# Reshaping a nanobody against bacterial ribosomal protein bS18

Target, small ribosomal subunit protein bS18: MTYRSGKTRKSTQNNAEKKNKEKPMNNCFFCSQNYEEIDYKDVNLLRRFTSGQAKIIDPRYTRTCAKHQRQLANAIKRARFLALLPFVRR

Starting nanobody: QVQLQESGGGLVQAGGSLRLSCAASGFTITTYYMGWYRQAPGKEREFVAAIIGSSDLRYADSVKGRFTISRDNAKNTVYLQMNSLKPEDTAVYYCAAMPRTSPDHSIYWGQGTQVTVSS

Co-folded model of the target and the binder:
Amino acid sequence: MTYRSGKTRKSTQNNAEKKNKEKPMNNCFFCSQNYEEIDYKDVNLLRRFTSGQAKIIDPRYTRTCAKHQRQLANAIKRARFLALLPFVRR
Amino acid sequence: QVQLQESGGGLVQAGGSLRLSCAASGFTITTYYMGWYRQAPGKEREFVAAIIGSSDLRYADSVKGRFTISRDNAKNTVYLQMNSLKPEDTAVYYCAAMPRTSPDHSIYWGQGTQVTVSS
Repeated sequence: MTYRSGKTRKSTQNNAEKKNKEKPMNNCFFCSQNYEEIDYKDVNLLRRFTSGQAKIIDPRYTRTCAKHQRQLANAIKRARFLALLPFVRR
Repeated sequence: QVQLQESGGGLVQAGGSLRLSCAASGFTITTYYMGWYRQAPGKEREFVAAIIGSSDLRYADSVKGRFTISRDNAKNTVYLQMNSLKPEDTAVYYCAAMPRTSPDHSIYWGQGTQVTVSS
């Protein structure tokens, strides 16, 4: 027996996964605090999103949405250039 | 290709002034963070000044009030006006550039220009 009825159109898991990427606004710290932009000068805030090795923490652990994660990465990059934050350490 | 060429270094008496220039090519300076770093003998490179927006300028505490960073967008050139120079300002000064919005985190450096302040 070699045929499975795998033609079953499972409820379009690809589309559901696509929709699941859009997290509710209240789960993201920056969304819940109504941030429109992230200030690179707020070093204490930025440091909360970097590890002990000064790496940007994975957004899965911080629950940061895609929009704010991009803003956060840019703010940290700017702060590193200005010597407000250290670059990644080993 | 990104290139940075510093000029204007030299020997100057304490209390004197110098103006450093950084001519950029291969990119438009308004699309990059532009700044100056310096490295004294036996010390680590340190931040001096940066332009991070059209009206957002940053300075190290040790140079505030004495140094002024500026740019000429038409000449694609960044300047560092150094006034009231002190012997502790003696260093190689490097122009630095980093893309503002690219995922590229590379910092591009010039070759450096020597500034020597004698007492």

The site lies mainly on a helical stretch of the target, where positively charged K77 and R78 sit beside hydrophobic F81 and L82. Target loops add Y40, A83 and F87. The binder approaches with its three variable loops (CDR1, CDR2 and CDR3) and part of its framework. Residues are numbered sequentially along each chain, with no antibody numbering scheme.

All structures and outcomes here are computed, and none has been confirmed by experiment.

## 1. Y33F

The binder's Y33, in CDR1, hydrogen-bonds to target R78 and rests against R78 and F81. Is Y33F predicted to weaken or strengthen binding?

Prediction: It strengthens binding and is carried forward. F33 gives up the hydrogen bond but touches target Y40 and L82 as well as R78 and F81. Binder R58 gains hydrogen bonds to the target backbone and binder M98 reaches target R78, while binder D56 loses its hydrogen bond to target Y40. Without its hydroxyl, the ring probably settles more easily into this largely nonpolar patch.

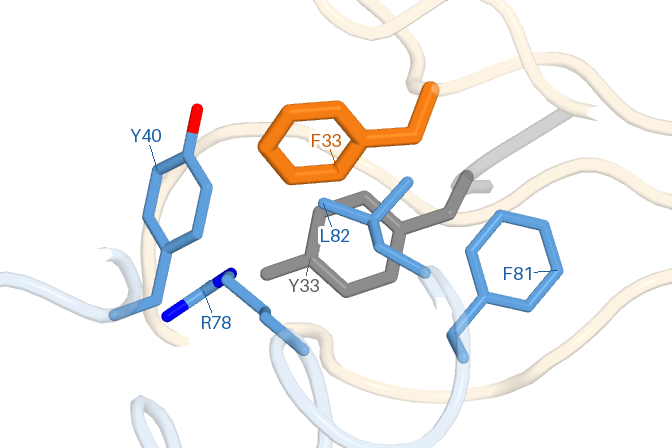
Y33F beside target Y40, R78, F81 and L82, with the old side chain gray, the new one orange and target residues blue. These views use one predicted model apiece and draw its polar contacts as dashes; some don't hold up in repeat predictions, and the text doesn't count them.

## 2. I107L

In CDR3, the binder's I107 lies against target F81. What is I107L expected to do to the interaction?

Prediction: It loosens the interaction, so I107 stays. Leucine still meets target F81, and the contacts do not explain the loss. Moving the side chain's branch point may make the fit less snug.

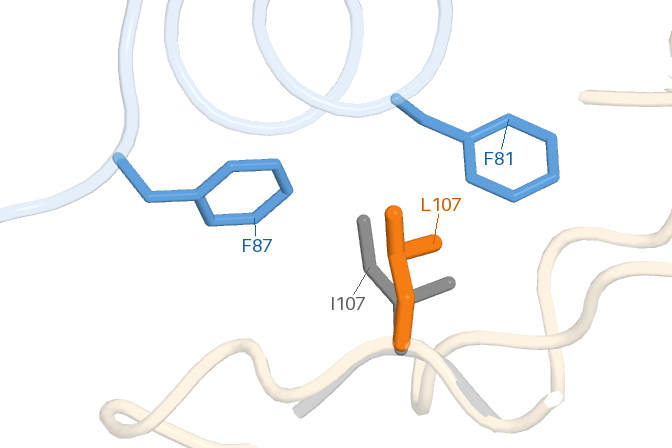
I107L near target F81 and F87, with the old binder laid onto the new pose.

## 3. T101E

The binder's T101, in CDR3, only grazes target R78. Is T101E predicted to improve on the best design so far?

Prediction: No, the two are roughly equal, and T101 stays. Glutamate could in principle pair with arginine, but it too only grazes target R78 and forms no salt bridge. The position seems too peripheral for the charge to help.

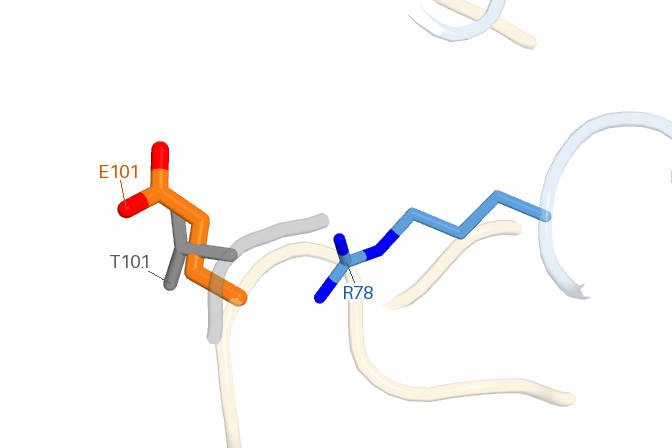
T101E beside target R78.

## 4. M98W

The binder's M98, in CDR3, nestles against target K77, R78 and F81. After M98W, does the modelled binder attach better than before?

Prediction: No, it attaches less well, and M98 stays. Tryptophan keeps target K77 and F81 and trades R78 for R80 and F87. The binder shifts and gains some contacts elsewhere, but its F33 leaves target Y40 and L82, and its D56 loses a salt bridge to target K41. The bulky ring probably forces a less favorable fit.

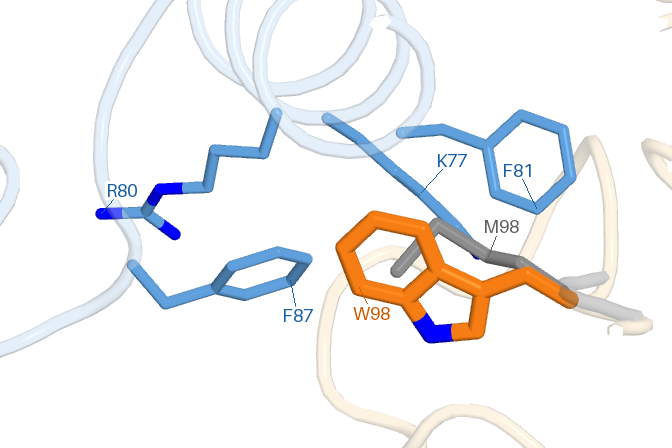
M98W among target K77, R80, F81 and F87.

## 5. M34G

In CDR1, the binder's M34 has only marginal contact with target F81. Is M34G expected to weaken or strengthen binding?

Prediction: It weakens binding and is dropped. Glycine has the same marginal contact, so the interface offers no explanation. This side chain usually points into a nanobody's core, and removing it may leave CDR1 poorly supported.

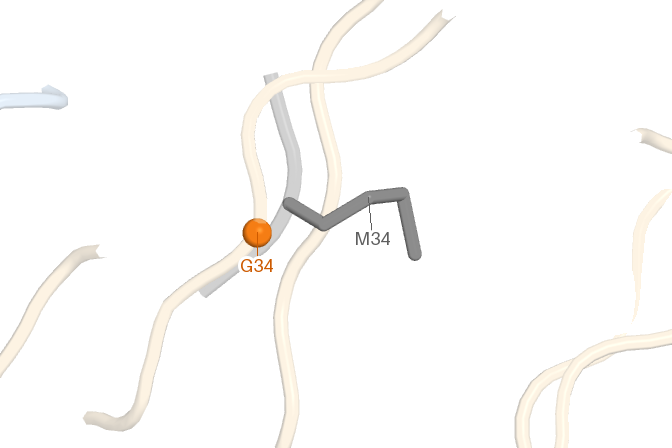
M34G, with no target residue close enough to be drawn.

## 6. A97R

The binder's A97, at the base of CDR3, just brushes target F81. Say what A97R does to the modelled interaction.

Prediction: It loosens the interaction, so A97 stays. Arginine still hardly meets target F81, and binder I52 loses contact with target Y40. A long, charged side chain may be hard to house here without disturbing the binding surface.

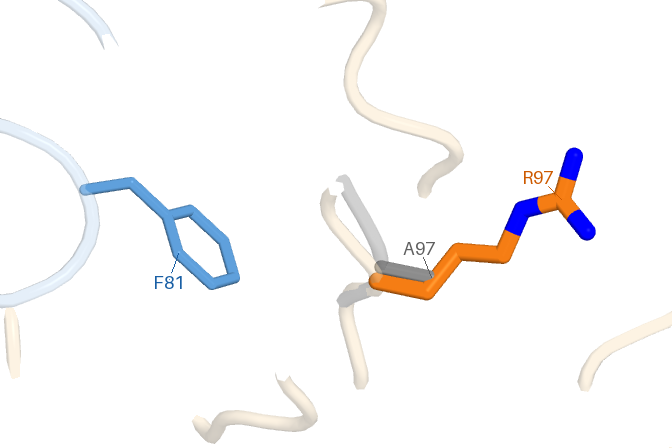
A97R beside target F81.

## 7. F33P

The binder's F33, in CDR1, touches target Y40, R78, F81 and L82. Is F33P a predicted improvement on the best design so far?

Prediction: No, it is a large step backward, and F33 stays. The binder cannot be placed reliably, so its new contacts are unknown. Proline removes the broad aromatic surface and constrains the backbone, and either could account for the loss.

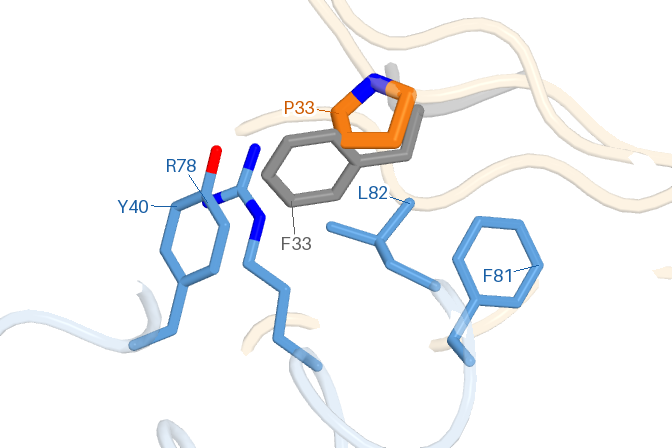
F33P with target Y40, R78, F81 and L82.

## 8. R58M and A96Y

The binder's R58, in CDR2, hydrogen-bonds to the backbone of target L82 and A83 and leans on L82 and L84. Its A96, in CDR3, sits against target F81. With R58M and A96Y, is the binder expected to attach better?

Prediction: No, it attaches far less well, and neither replacement is kept. No dependable arrangement of the complex emerges. Methionine cannot make arginine's hydrogen bonds, and tyrosine may crowd target F81, but this design cannot separate the two effects.

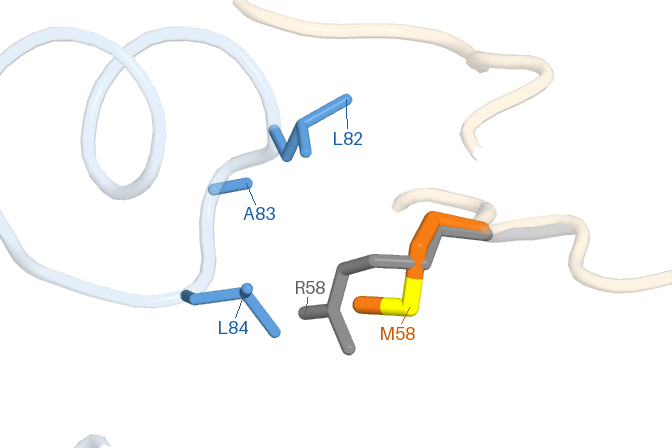
R58M near target L82, A83 and L84, with the variant laid onto the earlier design's pose.

## 9. A97W

The binder's A97, in CDR3, makes only glancing contact with target F81. Does A97W weaken or strengthen predicted binding?

Prediction: It weakens binding greatly and is dropped. Tryptophan gains no real hold on target F81, and binder F33 loses target L82. Since arginine also does poorly here, the likely problem is a lack of room within the binder.

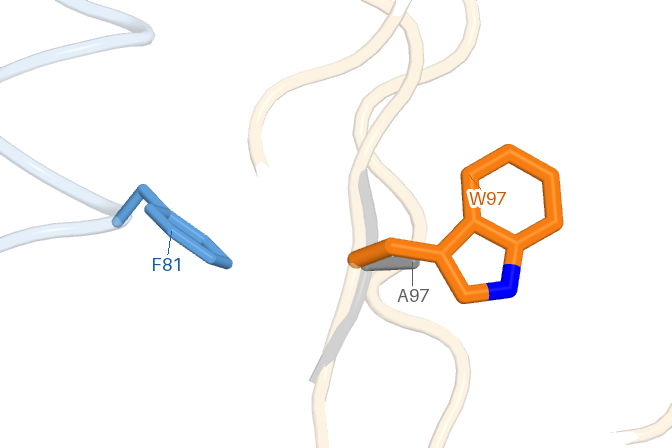
A97W near target F81, with the old binder laid onto the new pose.

## 10. S55D and R58Q

In the binder's CDR2, S55 has no lasting contact with the target, while R58 hydrogen-bonds to the backbone of target L82 and A83 and touches L82 and L84. What are S55D and R58Q together expected to do to the interaction?

Prediction: They tighten it, and both are carried forward. D55 still finds no steady partner, while Q58 gives up the backbone bonds, hydrogen-bonds to target Y40 and stays against L82. The binder shifts: its F33 trades target Y40 and L82 for K77, its A50 reaches target F81, its I52 reaches target R78, and its F47 leaves target A83.

The new seating may help, as may lowering the binder's net charge against a positively charged target. Neither replacement can be credited alone.

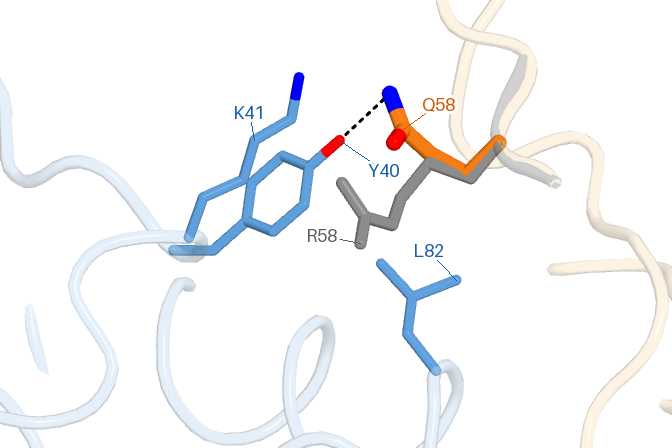
R58Q near target Y40, K41 and L82, with the old binder laid onto the new pose.

## 11. R100Y

The binder's R100, in CDR3, holds its positive charge close to that of target R78. Is R100Y predicted to improve on the best design so far?

Prediction: No, it is roughly equal, and R100 stays. Tyrosine merely skims target N74 and K77, and binder H105 loses contact with target R80. Any relief from repulsion seems small or offset by that loss.

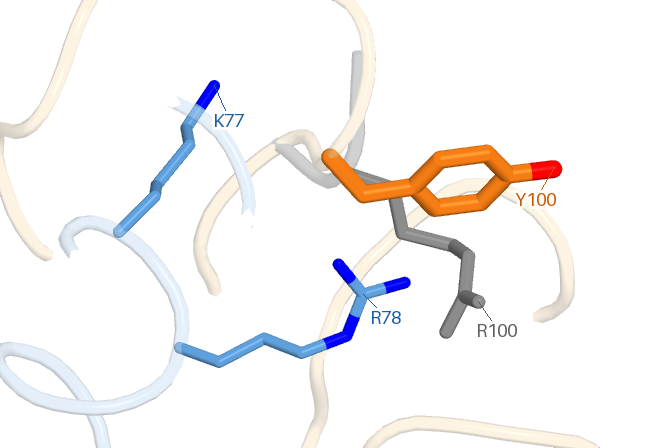
R100Y beside target K77 and R78.

## 12. F33M

The binder's F33, in CDR1, now rests on target K77, R78 and F81. After F33M, does the modelled binder attach better?

Prediction: No, it attaches about as before, and F33 stays. Methionine meets the same residues, although binder H105 slips away from target R80 and F87. In this pose, a sizeable nonpolar side chain appears sufficient, with or without a ring.

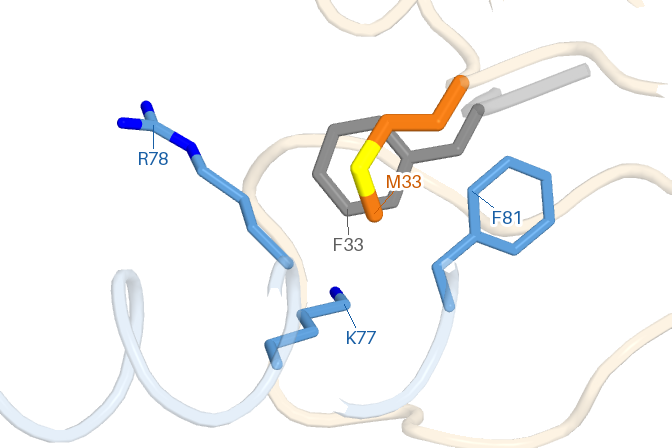
F33M against target K77, R78 and F81.

## 13. M98I

The binder's M98, in CDR3, now touches target K77, F81 and F87. Is M98I predicted to weaken or strengthen binding?

Prediction: It weakens binding greatly and is dropped. Isoleucine keeps target K77 and F81 but loses F87, and binder H105 no longer rests on target R80 and F87. Although hydrophobic, isoleucine is shorter and branches near the backbone, so it probably cannot follow methionine's path.

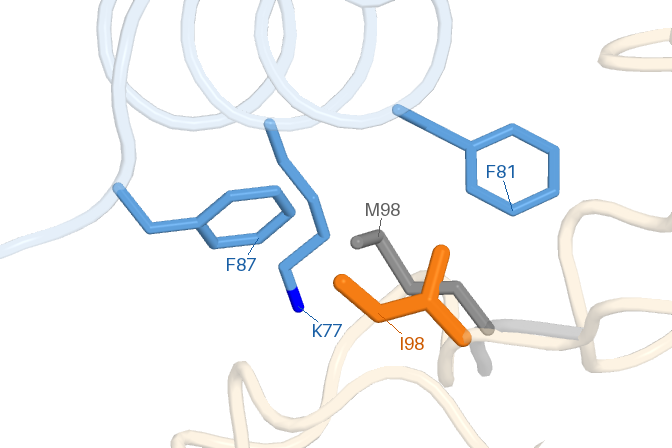
M98I with target K77, F81 and F87.

## 14. M98Q

The binder's M98 again starts against target K77, F81 and F87. Say what M98Q does to the computed interaction.

Prediction: It loosens the interaction, so M98 stays. Glutamine keeps target K77 and F81 but misses F87, and binder H105 loses contact with target R80. Its shape resembles methionine's, but its polar tip probably suits these aromatic neighbors less well. Together with tryptophan and isoleucine, it suggests that both shape and nonpolar character matter here.

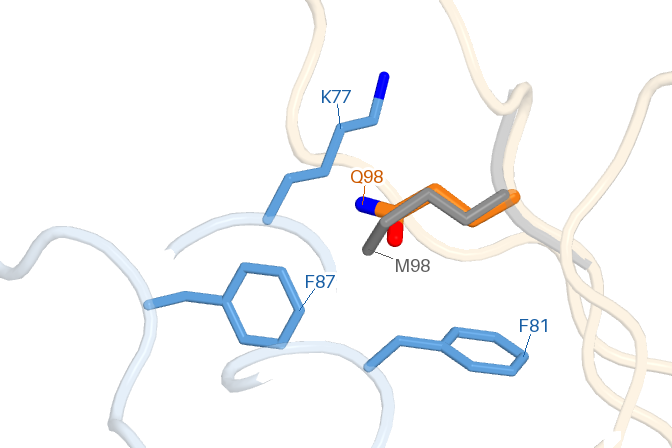
M98Q with target K77, F81 and F87.

## 15. D104I

The binder's D104, in CDR3, makes a backbone hydrogen bond to target K77. Is D104I a predicted improvement on the best design so far?

Prediction: Yes, it is an improvement and is carried forward. I104 keeps the backbone bond, and binder I52 loses a contact with target F81, so the contacts do not explain the gain. Isoleucine may favor a loop shape that suits the site.

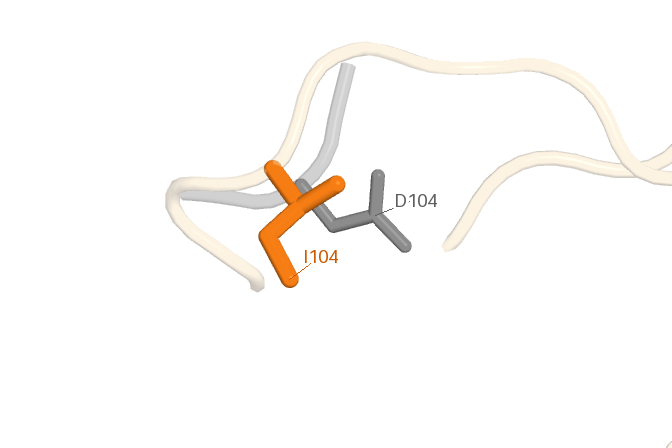
D104I, with no target residue close enough to be drawn.

## 16. F33K and H105W

The binder's F33, in CDR1, lies against target K77, R78 and F81. Its H105, in CDR3, touches target K77 and F87 and hydrogen-bonds to R80. With F33K and H105W, is the binder expected to attach better?

Prediction: No, it attaches far less well, and neither replacement is kept. Its placement is too uncertain to reveal new contacts. Lysine may be repelled by target K77 and R78, and tryptophan may not fit where histidine does, but their separate effects are unknown.

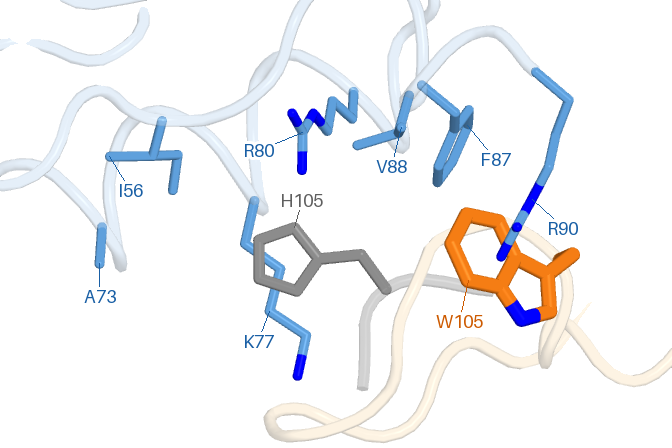
H105W near target I56, A73, K77, R80, F87, V88 and R90, with the variant laid onto the earlier design's pose.

## What this target wants from a binder

The best design overall carries Y33F, S55D, R58Q and D104I. It is predicted to bind far better than the starting nanobody, with moderate confidence in the modelled interface.

Final sequence: QVQLQESGGGLVQAGGSLRLSCAASGFTITTYFMGWYRQAPGKEREFVAAIIGSDDLQYADSVKGRFTISRDNAKNTVYLQMNSLKPEDTAVYYCAAMPRTSPIHSIYWGQGTQVTVSS

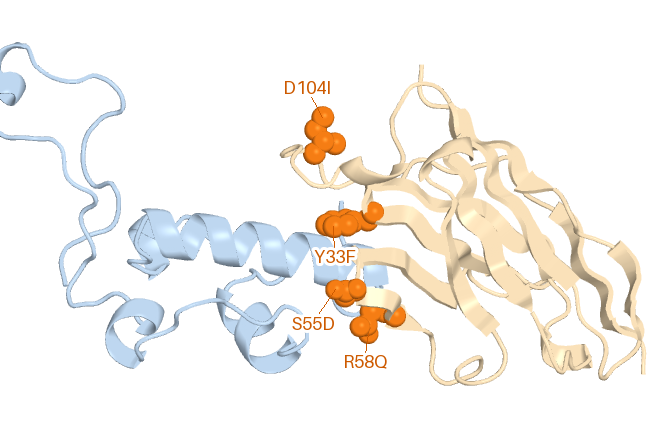
The whole final complex, with the target pale blue, the binder pale orange and the side chains that differ from the start as orange spheres.

The predictions favor a closely fitted nonpolar surface around target F81, built from binder F33, A50, A96, M98 and I107. Binder position 33 does best with phenylalanine or methionine, position 98 with slender, flexible methionine, and position 107 with isoleucine over leucine. Nearby, binder F47 and I52 cover target L82.

Hydrogen bonds surround this patch in the model. Binder Y37 meets the backbone of target F81, binder D56 and Q58 meet target Y40, and binder H105 meets target R80. The binder's backbone at P99, S102 and I104 holds target K77, with isoleucine favored over aspartate at 104. Binder D55 and Q58 are supported only as a pair, and the replacements tried at binder positions 100 and 101 make little difference.

Within the binder, the predictions disfavor proline at 33, glycine at 34, large side chains at 97, and bulky, branched or polar substitutes for M98. They also disfavor R58M with A96Y, and F33K with H105W. Positions 34 and 97 suggest a wider caution: a residue that scarcely meets the target may still support the ones that do.